Interviewer: The target is a short-chain dehydrogenase from Exiguobacterium: MPYTHEFGMLDSTNRQSSYDTYTPEHFDCVSVDGEWVDEFIEELNEMRTYFHSYDRPGFGLDECGITLIPYESLALFYQVVKAMMYTHESEQLNRLISKITQAQVDKKDMIHFGL

The starting minibinder is: MSKAARRVLRLFKSFVRSGRREEELRDKLSAHVRSIIGTEAEYRRAIALASPDDRPLMREYLPRIFGQ

Predicted starting complex, target first:
């Protein structure tokens, strides 16, 4: 079974001080195979994020942890994933783009679960 | 270095940075590495093609991923 990364939306009304437990079912996540994430993850190295809490700034996705993707970074995230879709057809990438767009419209941060 | 080897090395560096114990992630880590490289023989070939600075880390994980 291939492992997936999970990408969901953070609820602005029920934020936690830290996100330490693997609970993608709590955040309306879409699943993206690690194979796809491996293709775009390095393009996210300049994307400002937070690892596990808003007190721990970083860049890119934490492959073995939990990443908080602030609303301000969603434009870059969208552009990277969209660029990959020009050369690849994937239902999972379609779902990811839709989730990013939904977060942008709703002005919400996103959450990512790695391994 | 091959694309597959670079992905695996990035994963190992992220795992080390996370501070999580190998037992906590052993099944997931092993399965993910195997989905990328597939076999121990391919992994040993990737070690040979890696930079001198990266070989020790890749060699350290060989028995952890493909061992008993």

All structures and binding effects here are computed predictions, not experimental measurements.

What do the binder mutations R10K and K28Y do?

Designer: The starting design cannot be placed reliably on the target, so its Arg10 and Lys28 have no known partners. The pair is predicted to be harmful. The mutant cannot be placed either, so contacts offer no explanation.

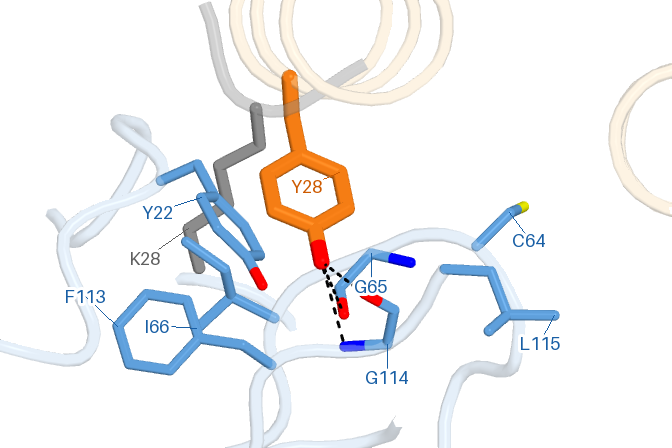
K28Y near target Tyr22, Cys64 and Leu115, with the old binder overlaid on the new pose (old side chain gray, new orange, target residues blue). Here and below, any dashes link polar atoms that lie close in one sampled model; the text counts only contacts that most of the models share.

Interviewer: And R6Y with R10Y, both in helix 1?

Designer: Neither arginine has an assignable contact. This mutant is predicted to bind more weakly than the start. Its position stays uncertain, and so does the cause.

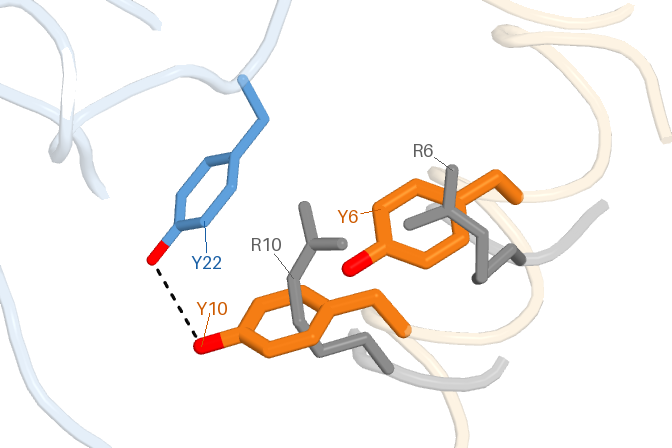
R6Y and R10Y with target Tyr22, the old binder overlaid on the new pose.

Interviewer: What about R7I and V16R, in the same helix?

Designer: Again the old partners are unknown. The predicted effect is strongly positive, and this mutant becomes the running best. The binder now settles into a defined position, with its Ile7 against target Asp38, while its Arg16 makes no lasting contact. A compact, branched side chain may seat better on the target's helix than a long arginine, though neither mutation is tested alone.

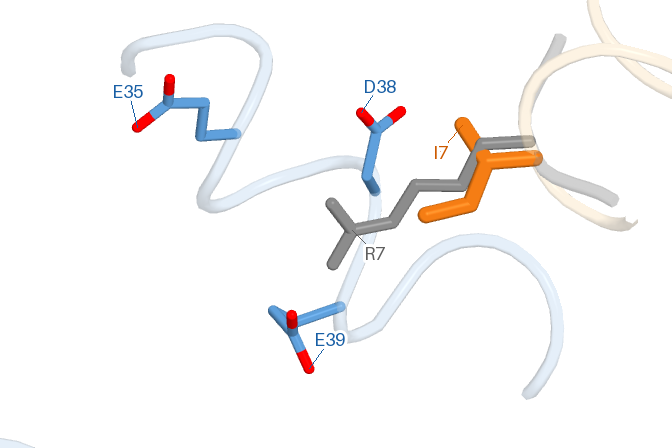
R7I beside target Glu35, Asp38 and Glu39.

Interviewer: With those carried forward, what do K3T and S18Q do?

Designer: In helix 1, binder Lys3 forms a salt bridge with target Glu39, and Ser18 grazes target Cys64. The mutations are predicted to diminish binding sharply. The binder no longer has a reliable placement, perhaps partly because neutral threonine cannot keep that charge pair.

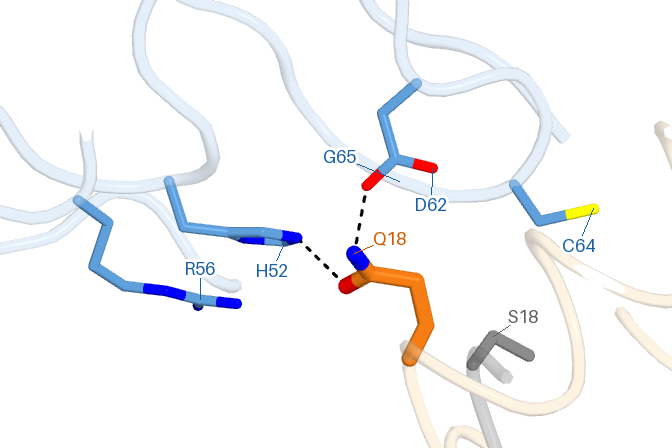
S18Q near target His52, Asp62 and Cys64.

Interviewer: How about H32K and I37V in helix 2?

Designer: Binder His32 rests against target Tyr3 and Gly34 and hydrogen-bonds to Asp38, while binder Ile37 has no consistent partner. This mutant is expected to be a stronger binder and becomes the running best. Its Lys32 makes a salt bridge with target Asp38, and its Val37 remains unengaged. Binder Phe15 and Leu25 gain contact with target Cys64, although Arg20 loses a hydrogen bond to the target's Leu115 backbone. A full positive charge plausibly suits aspartate better than a mostly neutral histidine, but the two mutations share the credit.

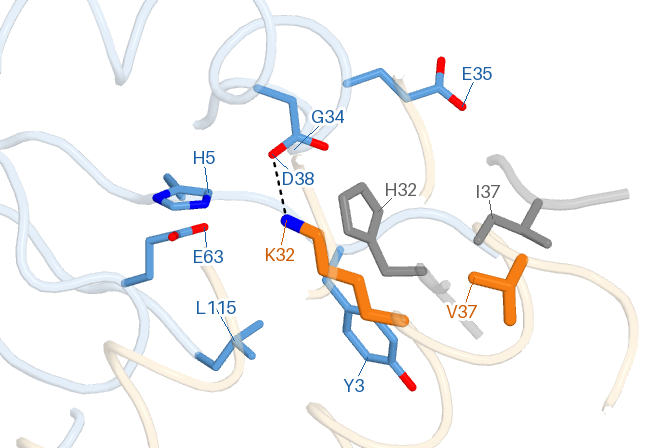
H32K and I37V with target Tyr3, Gly34 and Asp38.

Interviewer: Building on that, what about K3E and L25F?

Designer: Binder Lys3 pairs with target Glu39, and Leu25 in helix 2 lies against target Cys64 and Leu115. The change is predicted to be very harmful. Binder Phe25 keeps both partners, but Glu3 has none, and Phe15 leaves target Cys64. The acidic target helix probably repels the glutamate, and new contacts from binder Ser14 and Arg20 apparently do not compensate.

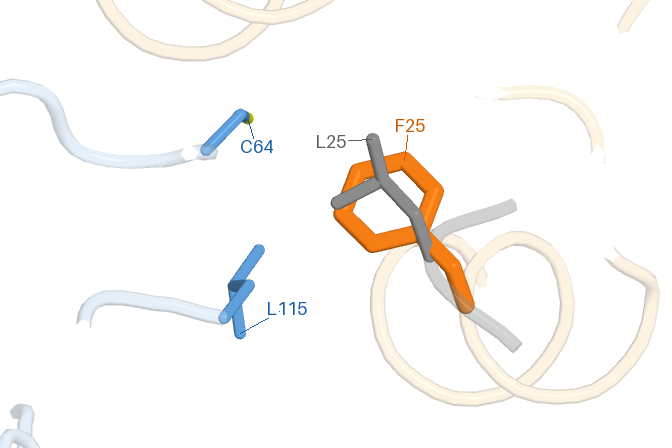
L25F beside target Cys64 and Leu115.

Interviewer: Binder Phe15 touches target Cys64, and Ala31 touches target Tyr3. What happens with F15W and A31L?

Designer: The predicted effect is negative. Binder Trp15 reaches both Cys64 and Leu115 on the target, but Leu31 loses the tyrosine. The binder's Leu25 contact with target Cys64 and its Lys32 salt bridge also go, suggesting that the added bulk displaces helix 2.

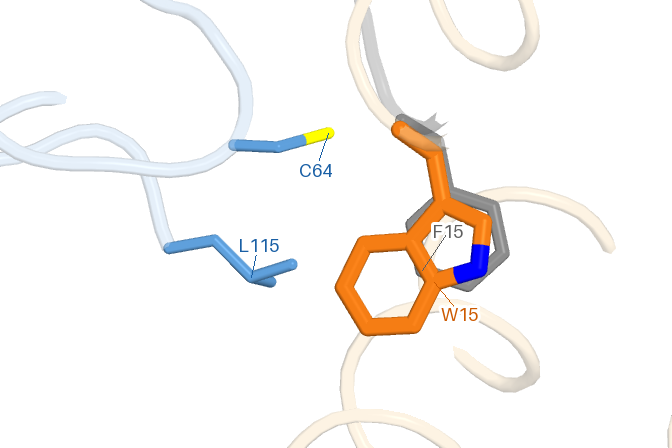
F15W beside target Cys64 and Leu115.

Interviewer: What do K28R and A31E do in helix 2?

Designer: Both old residues lean on target Tyr3, and the lysine also meets target Leu115. The mutant is predicted to bind far more weakly than the running best. Its Arg28 still touches Leu115 and hydrogen-bonds to that residue's backbone, but neither new side chain holds Tyr3. Leaving the aromatic ring may be costly, as may adding glutamate near an acidic site.

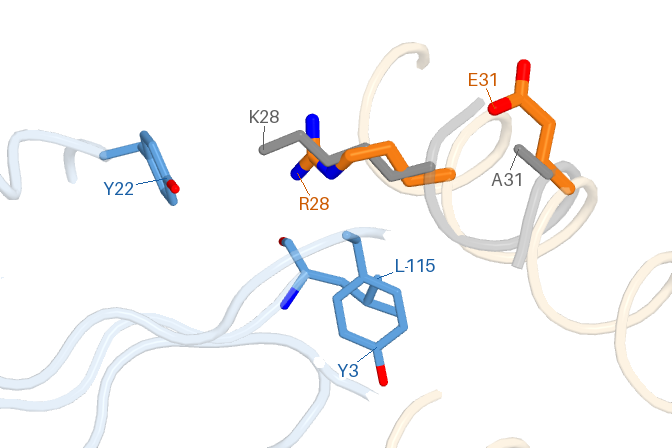
K28R and A31E with target Tyr3, Tyr22 and Leu115.

Interviewer: And K3M with L11R in helix 1?

Designer: Binder Lys3 bridges to target Glu39, while Leu11 nestles against target Glu63 and Leu115. This is expected to be a much weaker binder, and its placement becomes uncertain. Methionine cannot form the salt bridge, and arginine probably fits poorly in a space suited to leucine, despite the nearby acid.

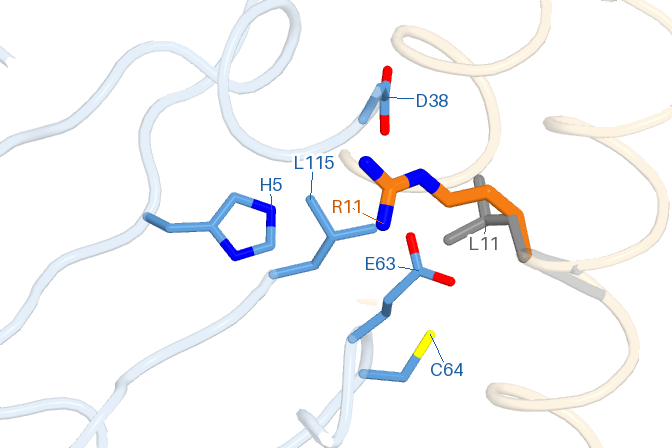
L11R among target Asp38, Glu63 and Leu115, with the mutant overlaid on the earlier pose.

Interviewer: What about R10K and K32F?

Designer: Binder Arg10 forms salt bridges with target Asp38, Glu42 and Glu63 and lies against Ile41. Binder Lys32 also pairs with Asp38. The predicted effect is strongly negative, with no dependable binding position. Lysine probably cannot span those acids as arginine's broad guanidinium group does, and phenylalanine removes a positive charge. Either could be responsible.

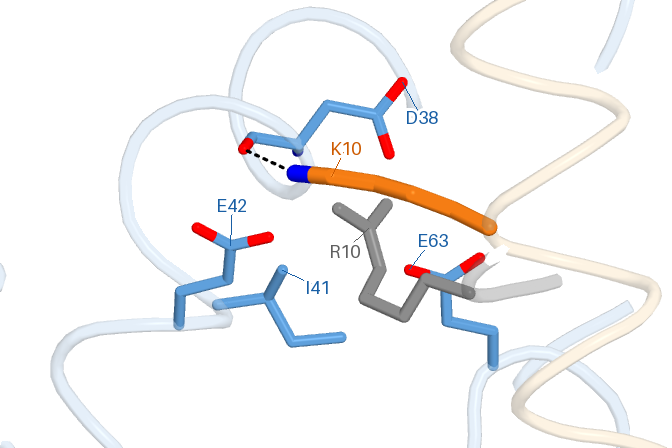
R10K among target Asp38, Ile41, Glu42 and Glu63.

Interviewer: In helix 2, binder Leu29 meets target Leu115, and Ala31 meets target Tyr3. How do L29F and A31V fare?

Designer: They are predicted to diminish binding greatly. Binder Phe29 adds a contact with target Cys64, but Val31 loses the tyrosine, as leucine and glutamate do there. The binder's Ser14 hydrogen bond and Lys32 salt bridge also disappear. Larger side chains seem to disturb a close fit.

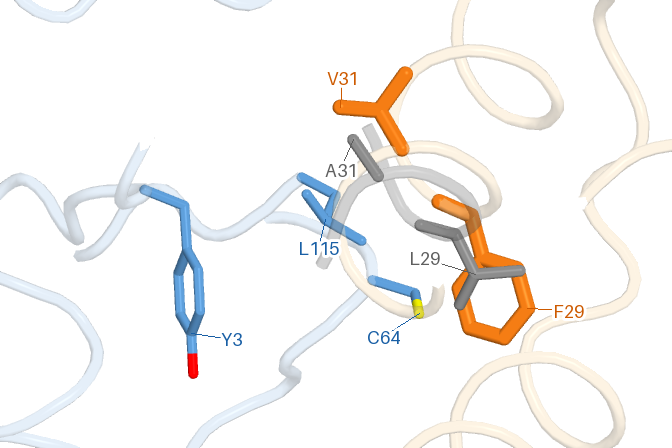
L29F and A31V with target Tyr3, Cys64 and Leu115.

Interviewer: What happens with I7R and R17E?

Designer: Binder Ile7 sits against target Asp38, while Arg17, further along helix 1, has no stable partner. The pair is predicted to be very harmful. Binder Arg7 forms salt bridges with target Asp38, Glu42 and Glu63, but Arg10 loses target Asp38 and Ile41, and Lys3 loses target Glu39. The new arginine may simply compete for acids that already have a partner.

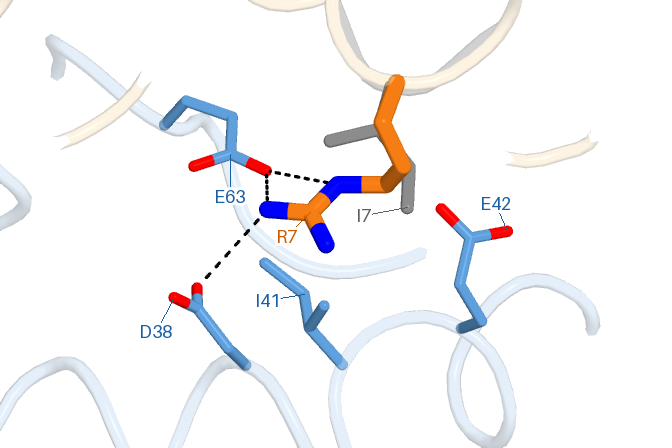
I7R near target Asp38, Glu42 and Glu63, with the old binder overlaid on the new pose.

Interviewer: And S14F with K28V?

Designer: Binder Ser14 in helix 1 hydrogen-bonds to the target's Cys64 backbone, and Lys28 lies along target Tyr3 and Leu115. The mutant is predicted to bind much more weakly and cannot be positioned with confidence. Phenylalanine lacks serine's hydroxyl and may crowd the target loop, while valine may be too short to replace lysine.

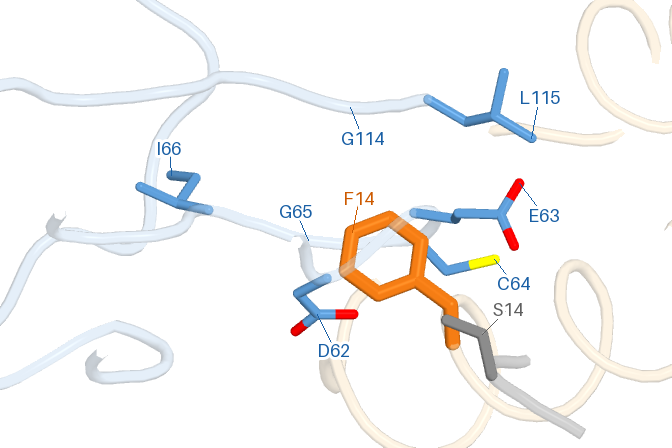
S14F near target Glu63, Cys64 and Leu115, with the mutant overlaid on the earlier pose.

Interviewer: What if I7R is combined with K28R?

Designer: The isoleucine contacts target Asp38, and the lysine contacts target Tyr3 and Leu115. The predicted effect is large and negative. Binder Arg7 stays against Asp38 and pairs with target Glu39, while Arg28 again trades the tyrosine for a backbone hydrogen bond. Binder Arg10 loses target Ile41, and Leu25 loses target Cys64. The new polar contacts seem a poor exchange for that packing.

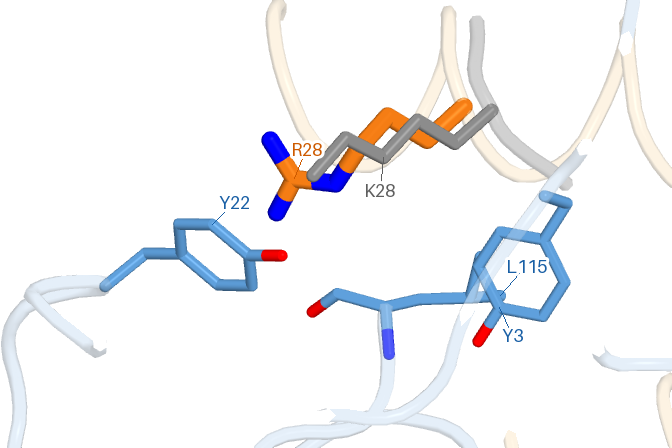
K28R with target Tyr3, Tyr22 and Leu115.

Interviewer: How about I7N and R10N?

Designer: Both old residues engage target Asp38, and the arginine also reaches target Ile41, Glu42 and Glu63. This mutant is expected to be a far weaker binder. Its Asn7 only brushes Glu42, its Asn10 only brushes Glu63, and its Lys3 salt bridge is lost. Short, neutral asparagine probably lacks both the reach and the charge for this patch.

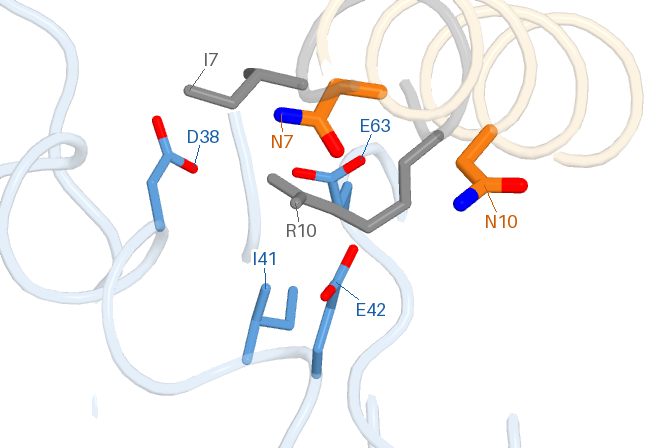
I7N and R10N with target Asp38, Ile41, Glu42 and Glu63.

Interviewer: What about K3R and I7L, where the old residues meet target Glu39 and Asp38, respectively?

Designer: They are predicted to be harmful. Binder Arg3 bridges to target Glu39 and Glu42 and hydrogen-bonds to the Asp38 backbone, but binder Leu7 makes only glancing contacts. Binder Arg10 gains a hydrogen bond to target Asn45 while losing its salt bridges with Asp38 and Glu42. Even conservative swaps may pull that arginine out of place.

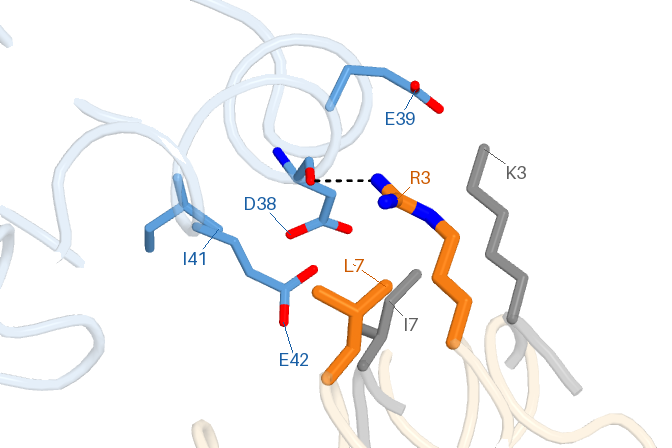
K3R and I7L with target Asp38, Glu39, Ile41 and Glu42.

Interviewer: And I7F with L11F?

Designer: Binder Ile7 rests on target Asp38, and Leu11 on target Glu63 and Leu115. The mutations are predicted to diminish binding severely, leaving no clear docked position. Both new residues are hydrophobic, so size or shape is the likelier problem.

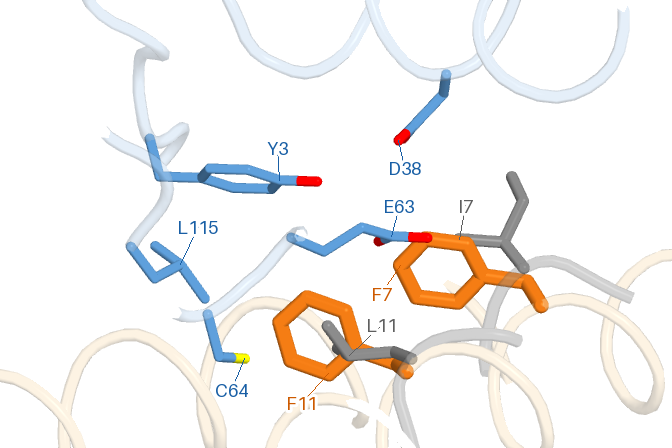
I7F and L11F with target Asp38, Glu63 and Leu115.

Interviewer: What do F15I and S18D do?

Designer: Binder Phe15 presses against target Cys64, which Ser18 only skims. The mutant is predicted to bind far more weakly. Its Ile15 keeps the cysteine contact, though its Leu25 loses it. Its Asp18 hydrogen-bonds to target His52 but sits against target Asp62, where repulsion between like charges may outweigh the new bond.

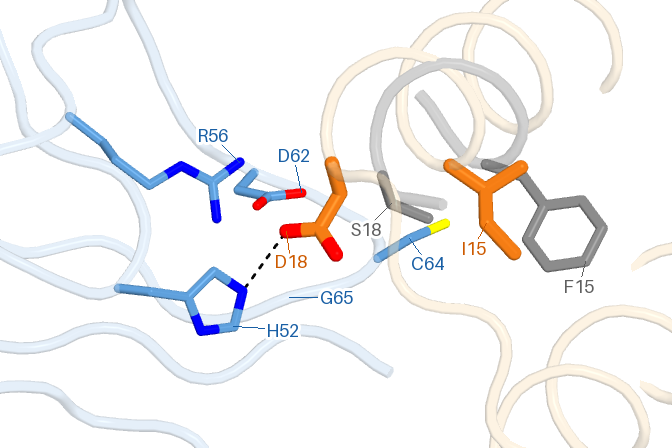
F15I and S18D with target His52, Asp62 and Cys64.

Interviewer: Which design is best overall?

Designer: The one carrying R7I, V16R, H32K and I37V. It has a confidently modelled interface and is predicted to bind far more tightly than the start. Its sequence is: MSKAARIVLRLFKSFRRSGRREEELRDKLSAKVRSIVGTEAEYRRAIALASPDDRPLMREYLPRIFGQ

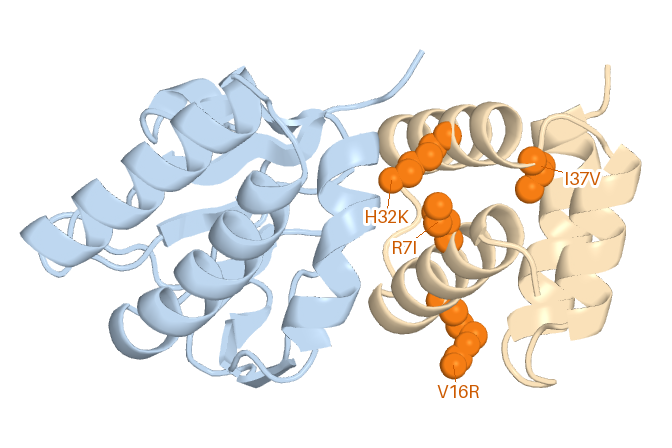
The final complex, with the target pale blue, the binder pale orange and side chains that differ from the start as orange spheres.

Interviewer: So what does this target want from a binder?

Designer: The predictions favor well-placed positive charges facing the target's acids: binder Lys3 at Glu39, Arg10 between Asp38, Glu42 and Glu63, and Lys32 at Asp38. Alongside them, they favor a compact, branched isoleucine at binder position 7.

Around target Cys64 and Leu115, they favor a snug hydrophobic surface of binder Leu11, Phe15, Leu25 and Leu29, with Ser14 and Arg20 hydrogen-bonding to the cysteine's backbone. At target Tyr3, they favor the long chain of binder Lys28 and the small Ala31.

They disfavor extra bulk in that close fit, a competing arginine at position 7, loss of the existing salt bridges, and acidic residues facing target Glu39 or Asp62. Because the mutations come in pairs, each preference at a single position remains an inference.